The target is an RNA polymerase sigma-70 factor of the ECF subfamily from Chitinophaga, possibly a single domain of it. The site is a mostly helical surface near its C-terminus, bordered by loops, and the binder is a 67-residue minibinder that presents two helices to it. Every structure and binding effect described here is a prediction, and none has been measured.

Target sequence: MHNQQAIKDLFDSICQQDDMAAYQQLFGIMEAPLIAFIKALVGAEEVAEELYSDLFVKIWARRHTLPAAVQPRNYIYTMARNLALDFLKKERHLHSIEFNDIDPLLVQDQSPTPEEQVISKEMIRKIESAINILPARCRLIFKMVKEDGFKYKEVAALLGISVNTVEVQMSIALKKVAASVKFKTLA

Starting binder: SELHEIVEEIMDGLYEIVKETAEKIFDENPGLSEELFYKIGEAFNGILDVLDETERELNELVDEIEQ

Predicted starting complex, target first:
């Protein structure tokens, strides 16, 4: 997990000092979460990788036009969303933006942020499995909130859905995760 | 406006019903298969999409009424 302050520090160095090392570092730390975000929208890993590269070309090109008060993480995600939506409009795939083609059994090797109380290796696997079998939109929302630290209102704005929908999706995700840990209590 | 508040109140009630229904289904069926859990979740995604669209359309109509 990479916090907003680390992203902001790198982004400020890029924008204020043309810092190529900070640019390369930002590219590296945002790659996994942003490719996952873009892939959830466009449905194809190879496309998401290309759009991620395009995103960072745009970040460098625009580095001098951003005010210091910009929230860089949210701004970068907004740029990523817009690139993904522009791609889908050209491909006439607006209906597939609902994540219908994402495999429900997709295995992700991303570490969850589990509660650290009395957690065994087996409990960690149960929590990861519960997250990985969530419907794709539900999983994306859950990761944005729990792993990336987005507030519900920010998620709603980025995904073009209501805050109420974010709340319902988080309720479903939390119920699934809670159910996975209840088995340990009964055993 | 008063009409926007009425739309919001109705829509909040509908979202709450959807949330409570989903929670009840999962609370009462802890042994759901992974495939069935996913299909139920996708059905609720569809319902939420309809609610989001309906709320947007109602607010647009209220805007036209209040022009």
């Amino acid at each position: 997990m990479h916090n907003q302050q680390a992203i902001k520090d790198l982004f400020d160095s890029i924008c204020q000092q043309d810092d190529m090392a900070a640019y390369q570092q930002l590219f590296g730390i945002m790659e996994a979460p942003l490719i996952a975000f873009i892939k959830a929208l466009v449905g194809a890993e190879e496309v998401a990788e290309e759009l991620y590269s395009d995103l960072f070309v745009k970040i460098w090109a625009r580095r001098h036009t951003l005010p210091a008060a910009v929230q860089p993480r949210n701004y970068i995600y907004t740029m990523a969303r817009n690139l993904a939506l522009d791609f889908l409009k050209k491909e006439r795939h607006l209906h597939s933006i609902e994540f219908n083609d994402i495999d429900p059994l997709l295995v992700q090797d991303q570490s969850p942020t589990p509660e650290e109380q009395v957690i065994s290796k087996e409990m960690i696997r149960k929590i990861e499995s519960a997250i990985n079998i969530l419907p794709a939109r539900c999983r994306l929302i859950f990761k944005m909130v729990k792993e990336d630290g987005f507030k519900y209102k920010e998620v709603a704005a980025l995904l073009g859905i209501s805050v109420n929908t974010v709340e319902v999706q988080m309720s479903i995700a939390l119920k699934k995760v809670a159910a996975s840990v209840k088995f340990k209590t009964l055993a | 406006s008063e009409l926007h508040e009425i739309v919001e109140e109705i829509m909040d009630g509908l979202y709450e019903i959807v949330k409570e229904t989903a929670e009840k289904i999962f609370d009462e069926n802890p042994g759901l298969s992974e495939e069935l859990f996913y299909k139920i979740g996708e059905a609720f995604n569809g319902i939420l999409d309809v609610l989001d669209e309906t709320e947007r359309e109602l607010n647009e109509l209220v805007d036209e009424i209040e022009q």

The site has a nonpolar patch (Ile133, Leu134, Pro135, Ile172), basic residues around it (Arg137, Lys175, Lys176) and a polar end (Ser162, Asn164, Thr165). Residues numbered above 100 belong to the target, and those below to the binder. Each mutant is compared with the parent, the best design up to that point.

## Mutant 1: p.Ala22Asn + p.Tyr38Ser + p.Asp49Glu

In the starting binder, Ala22 on helix 1 rests against target Ile172. On helix 2, Tyr38 lies on Pro104 and Pro135, and Asp49 forms a salt bridge with Arg137. The mutant ranks worse, and its position on the target is uncertain. A polar amide beside Ile172 may be unfavorable, although the lost ring or the longer acid could also contribute.

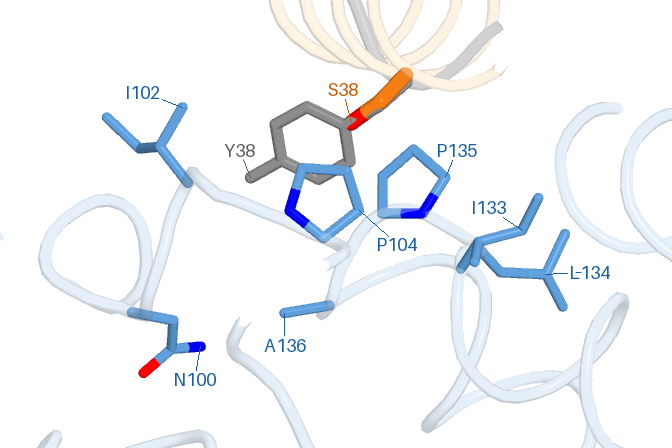
The p.Tyr38Ser change near target Pro104 and Pro135, with the old side chain gray, the new one orange and target residues blue. The close-ups each come from a single predicted structure, whose polar contacts are dashed; some don't hold up in repeat predictions, and the text doesn't count them.

## Mutant 2: p.Glu34Val + p.Gly41Gln

Both positions are on helix 2, where Glu34 contacts target Ile133 and Gly41 only grazes Pro135. Computed binding goes up, and this mutant becomes the parent. Val34 touches Pro104 as well as Ile133, while Gln41 reaches Pro135 and Ile172 and hydrogen-bonds to Gln169. Tyr38 gains contact with Ile133, though Asn45 loses its packing against Arg137, and Leu48 against Gln169. Better coverage of the nonpolar patch plausibly explains the gain, but neither change is tested alone.

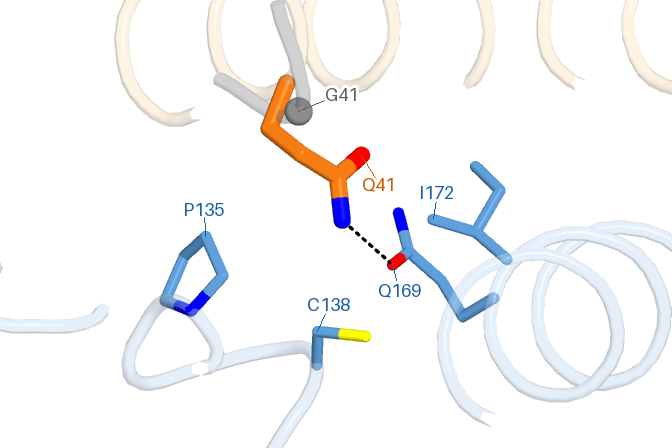
The p.Gly41Gln change among target Pro135, Cys138, Gln169 and Ile172.

## Mutant 3: p.Phe37Met + p.Asp52Thr

Binder Phe37 sits among Leu134, Pro135, Ile172 and Lys176, and Asp52 hydrogen-bonds to Ser162 and Thr165. Predicted affinity decreases sharply, with no reliable placement of the binder. Methionine probably replaces a flat ring poorly, and threonine lacks the carboxylate that accepts those hydrogen bonds.

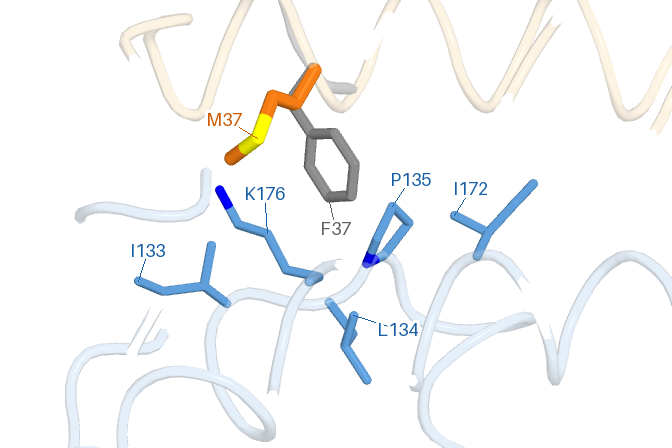
The p.Phe37Met change overlaid on the parent's pose, near target Leu134, Ile172 and Lys176.

## Mutant 4: p.Leu48His + p.Asp49Arg

Leu48 of helix 2 lies against target Thr165 and Val168, while its neighbor Asp49 pairs with Arg137. This mutant scores far below the parent and has no well-defined binding mode. Arginine would face a like charge, and histidine brings polarity to a greasy contact, so either could be costly.

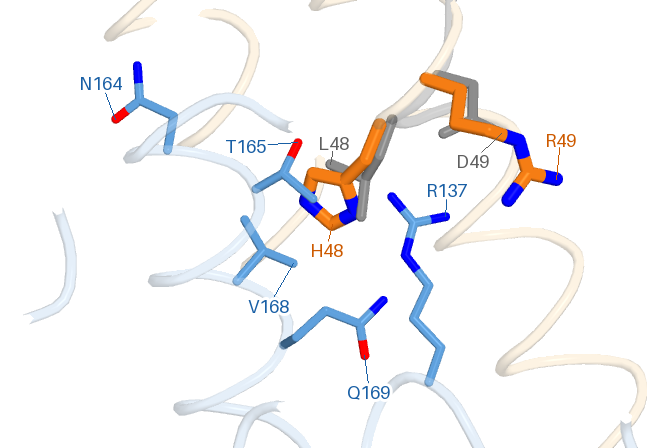
The p.Leu48His + p.Asp49Arg changes overlaid on the parent's pose, near target Arg137, Thr165 and Val168.

## Mutant 5: p.Tyr38Lys + p.Glu42Gln + p.Glu55Met

Binder Tyr38 now covers Pro104 and the Ile133 to Pro135 stretch, with hydrogen bonds to its backbone. Glu42 has no lasting partner, and Glu55 skims Ser162. Computed binding is essentially unchanged, so the parent stays. Lys38 keeps only Pro104, Gln42 hydrogen-bonds to Asp101, Met55 remains peripheral, and Asn45 regains Arg137. The gains may offset the losses, or the tyrosine may matter less than its contacts suggest.

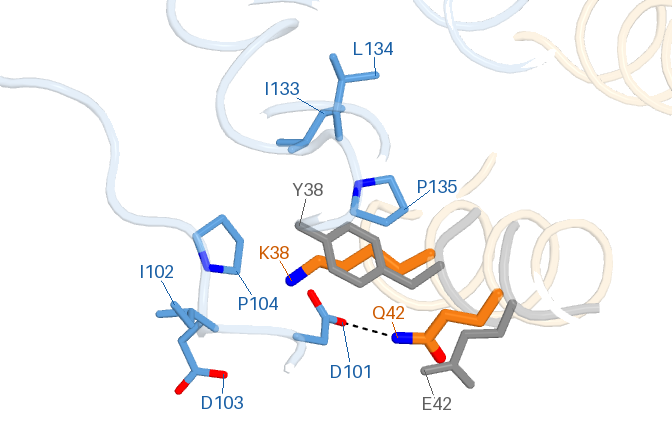
The p.Tyr38Lys + p.Glu42Gln changes near target Asp101, Pro104 and Pro135.

## Mutant 6: p.Phe37Gln + p.Asp49Glu

Binder Phe37 occupies the nonpolar patch, and Asp49 holds the salt bridge to Arg137. Together these changes are expected to reduce affinity greatly, and the modelled complex is unreliable. Since glutamate preserves the charge, the polar replacement for Phe37 is the likelier cause.

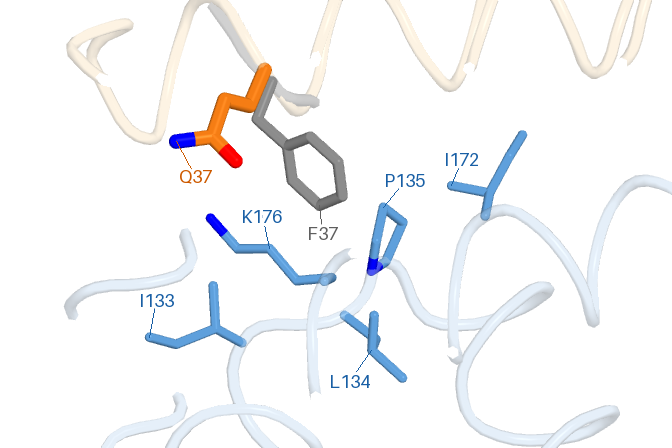
The p.Phe37Gln change overlaid on the parent's pose, near target Leu134, Pro135 and Ile172.

## Mutant 7: p.Phe26Ser + p.Leu48Asn

Phe26 on helix 1 contacts target Ile172, and Leu48 on helix 2 meets Thr165 and Val168. The mutant ranks far worse, without a trustworthy pose. Both replacements are smaller and polar, which presumably strips hydrophobic contact from both helices at once.

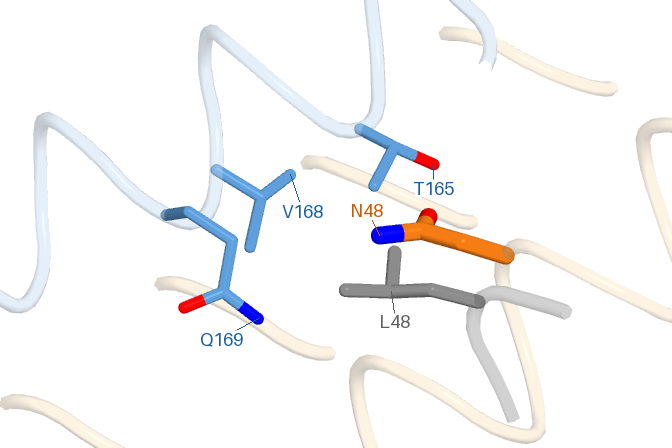
The p.Leu48Asn change overlaid on the parent's pose, near target Thr165, Val168 and Gln169.

## Mutant 8: p.Asp12Tyr + p.Asp27Trp + p.Gln41Leu

On helix 1, Asp12 hydrogen-bonds to target Asn164 and Asp27 pairs with Lys175. Gln41 touches Pro135 and Ile172 and bonds to Gln169. Computed binding goes down steeply, and where the binder sits is unclear. Bulky rings in place of the acids may disrupt the polar rim, but leucine's share of the loss cannot be separated.

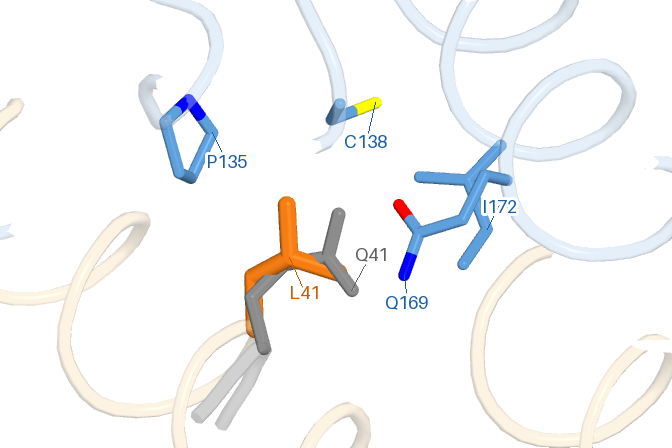
The p.Gln41Leu change among target Pro135, Cys138, Gln169 and Ile172.

## Mutant 9: p.Tyr15Asp + p.Glu23Val + p.Phe26Asn

Along helix 1, Tyr15 bonds to target Ser162 and leans on Asn164, Glu23 bonds to Ser171 and touches Lys175, and Phe26 meets Ile172. Predicted affinity decreases by a wide margin, and no dependable arrangement emerges. Losing two rings and a hydrogen-bonding acid probably loosens this whole helix from the target.

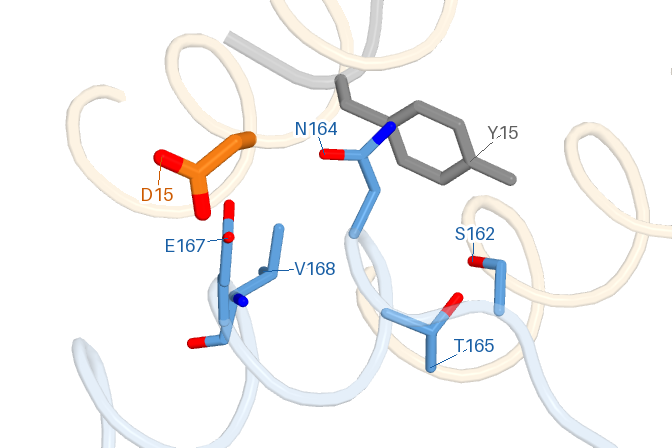
The p.Tyr15Asp change overlaid on the parent's pose, near target Ser162, Asn164 and Glu167.

## Mutant 10: p.Phe37Ile + p.Leu48Arg

Binder Phe37 contacts the patch around Leu134 and Ile172, and Leu48 contacts Thr165 and Val168. The pair scores far below the parent, with an uncertain pose. Isoleucine is nonpolar but may have the wrong shape, while arginine would put a charge against Val168.

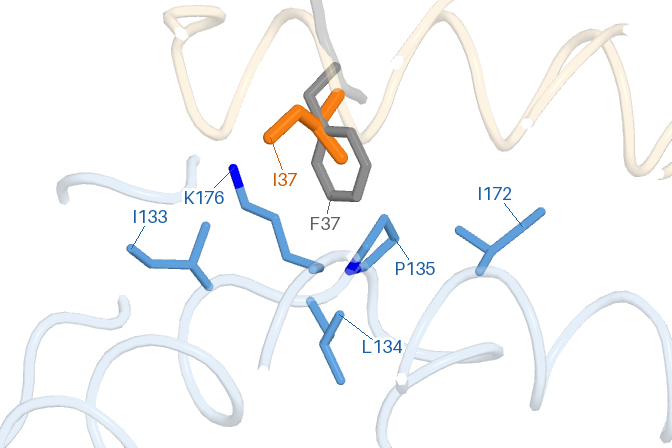
The p.Phe37Ile change overlaid on the parent's pose, near target Leu134, Pro135 and Ile172.

## Mutant 11: p.Phe37Glu + p.Asp52Leu

Near opposite ends of helix 2's contact face, Phe37 covers the nonpolar patch and Asp52 bonds to target Ser162 and Thr165. This combination ranks much worse and cannot be placed with confidence. Both ends look mismatched: glutamate brings charge to a greasy surface, and leucine's side chain cannot accept hydrogen bonds.

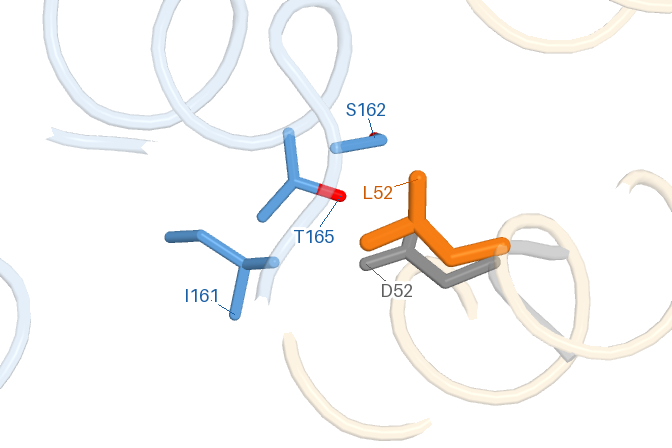
The p.Asp52Leu change overlaid on the parent's pose, near target Ile161, Ser162 and Thr165.

## Mutant 12: p.Ala22Val + p.Phe37Val + p.Tyr38Glu

Binder Ala22 and Phe37 both touch Ile172, and Tyr38 spans Pro104 and the Ile133 to Pro135 stretch. Computed binding goes down heavily, leaving the binding mode unresolved. Valine may be too short at position 37 and too bulky at 22, and the effect of Glu38 is unknown.

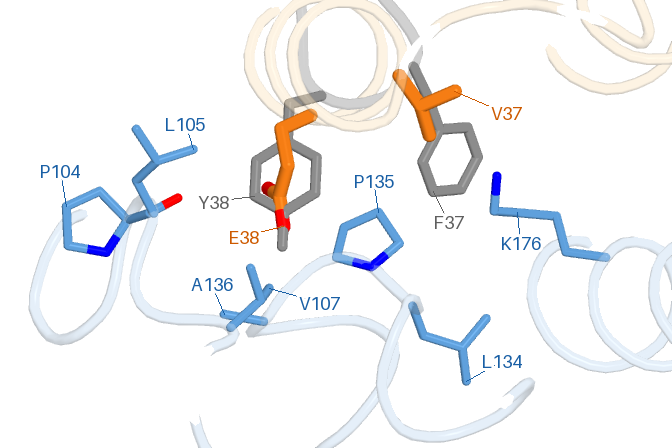
The p.Tyr38Glu + p.Phe37Val changes near target Pro104, Leu134, Pro135 and Lys176.

## Mutant 13: p.Glu23His + p.Phe37Trp + p.Asp49Ser

Binder Glu23 engages Ser171 and Lys175, Phe37 sits on the nonpolar patch, and Asp49 pairs with Arg137. The changes are expected to reduce affinity, and the pose is doubtful. Tryptophan keeps an aromatic ring, so removing two acids from a basic surface may be the larger cost.

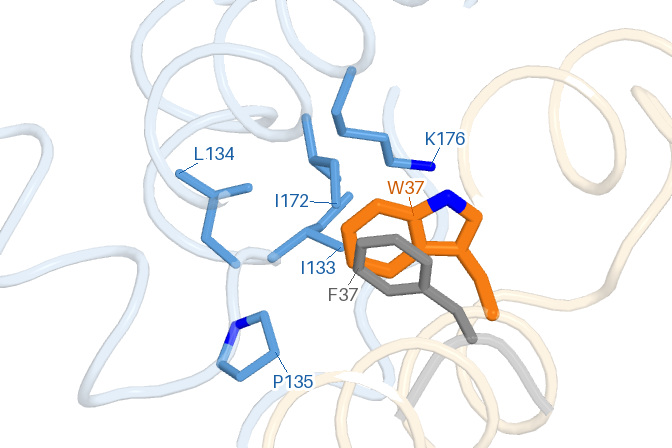
The p.Phe37Trp change near target Leu134, Pro135, Ile172 and Lys176.

## Mutant 14: p.Val34Asp + p.Glu42Tyr + p.Asn45Gln

On helix 2, Val34 touches target Pro104 and Ile133, Glu42 has no stable contact, and Asn45 hydrogen-bonds to Gln169. Predicted affinity increases greatly, and all three changes pass to the new parent. Asp34 stays on Ile133 and forms a salt bridge with Lys176, Tyr42 rests on Asp101, and Gln45 lies along Arg137. Elsewhere, Lys19 pairs with Glu167 and Leu48 regains Gln169, while Tyr38 lets go of Ile133. Better charge matching is a plausible reason, including the removal of an acid near Asp101, but no single change can be credited.

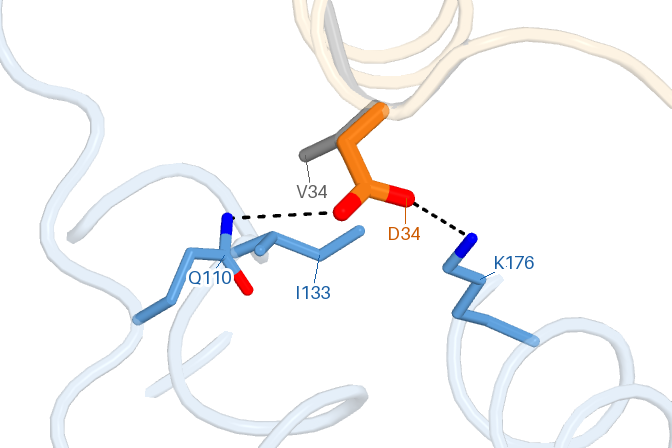
The p.Val34Asp change near target Gln110, Ile133 and Lys176, with the earlier binder overlaid on the mutant's pose.

## Mutant 15: p.Asp34Trp + p.Phe37Arg

Binder Asp34 contacts Ile133 and pairs with Lys176, while Phe37 touches Leu134, Ile172 and the same lysine. The mutant scores well below the parent, and its placement is unreliable. It removes the salt bridge and would put a positive charge beside Lys176, both probably unfavorable.

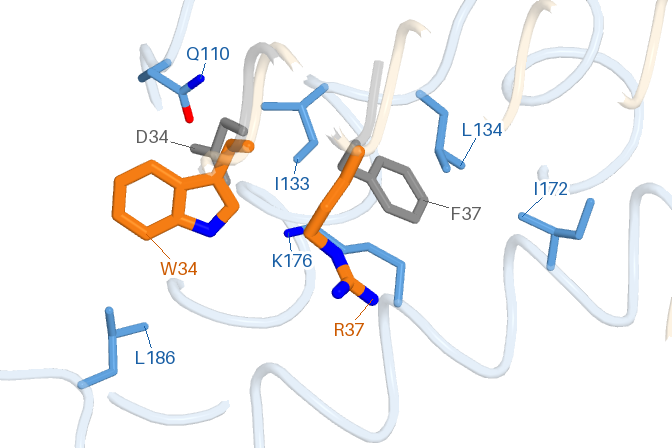
The p.Asp34Trp + p.Phe37Arg changes overlaid on the parent's pose, near target Ile133, Ile172 and Lys176.

## Mutant 16: p.Gln41Ser + p.Glu55Gln

Binder Gln41 contacts Pro135, Cys138 and Ile172 and hydrogen-bonds to Gln169, whereas Glu55 just brushes Ser162. The mutant ranks better and becomes the parent. Ser41 keeps only Pro135, Gln55 stays marginal, and Phe37 gains Ile133. The contacts do not readily explain the gain, though a smaller residue at 41 might let the helix settle closer.

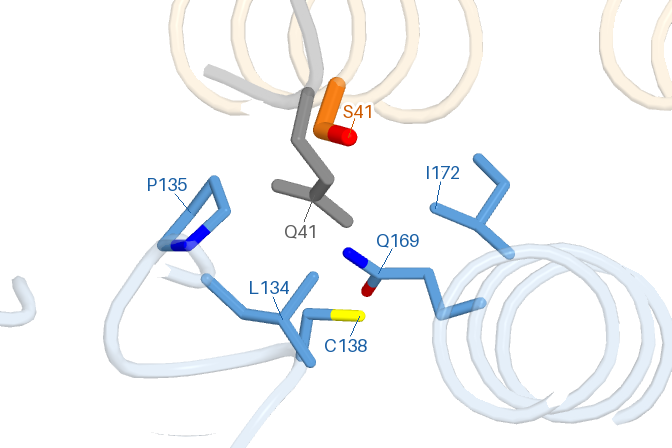
The p.Gln41Ser change near target Pro135, Cys138, Gln169 and Ile172.

## Mutant 17: p.Phe37Trp + p.Phe44Met

Binder Phe37 now touches Ile133, Leu134, Ile172, Lys175 and Lys176, and Phe44, also on helix 2, touches Ile172. Predicted affinity holds about level, so the parent is kept. Trp37 retains Ile133 and both lysines but loses Leu134 and Ile172. Met44 maintains the Ile172 contact, and Tyr42 leaves Asp101. A larger ring therefore seems tolerable at 37, which fits the idea that the lost acids hurt mutant 13.

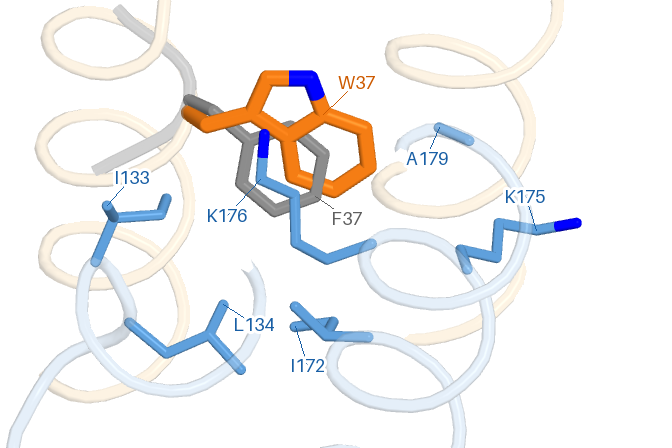
The p.Phe37Trp change near target Ile133, Ile172, Lys175 and Lys176.

## What the predictions favor

The best design is mutant 16, which ranks far better than the start and has a confidently predicted interface. Relative to the start it carries p.Glu34Asp + p.Gly41Ser + p.Glu42Tyr + p.Asn45Gln + p.Glu55Gln.

Final binder: SELHEIVEEIMDGLYEIVKETAEKIFDENPGLSDELFYKISYAFQGILDVLDETQRELNELVDEIEQ

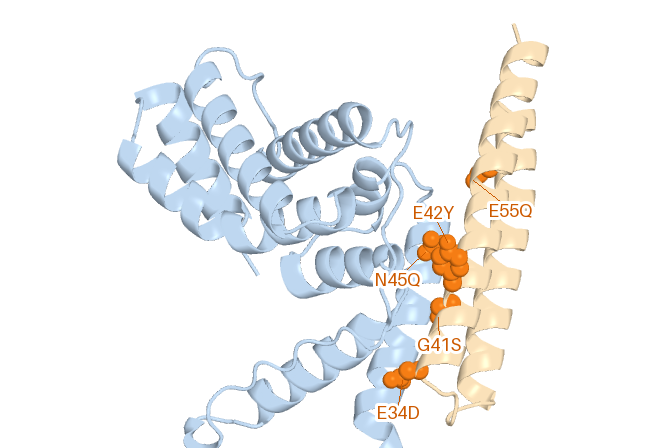
The whole final complex, with the target pale blue, the binder pale orange and side chains that differ from the start as orange spheres.

Every mutant combines changes, so preferences at single positions are inferences. The predictions favor a nonpolar center: an aromatic ring at binder position 37, Ala22, Phe26 and phenylalanine or methionine at 44 around target Ile172, and Leu48 against Val168.

Around this center they favor acids facing the target's basic residues, with Glu23 and Asp27 at Lys175, Asp34 at Lys176 and Asp49 at Arg137. At the polar end, Asp12, Tyr15 and Asp52 supply hydrogen bonds to Asn164, Ser162 and Thr165. The best-ranked combination also has a small Ser41 and a Tyr42 by Pro135, and Gln45 between Arg137 and Gln169. Positions 38 and 55 appear to allow some variation.

The changes to avoid, on these predictions, are nonaromatic residues at 37, polar or charged replacements for Phe26 and Leu48, loss of the acids at 49 and 52, and positive charges facing Arg137 or Lys176.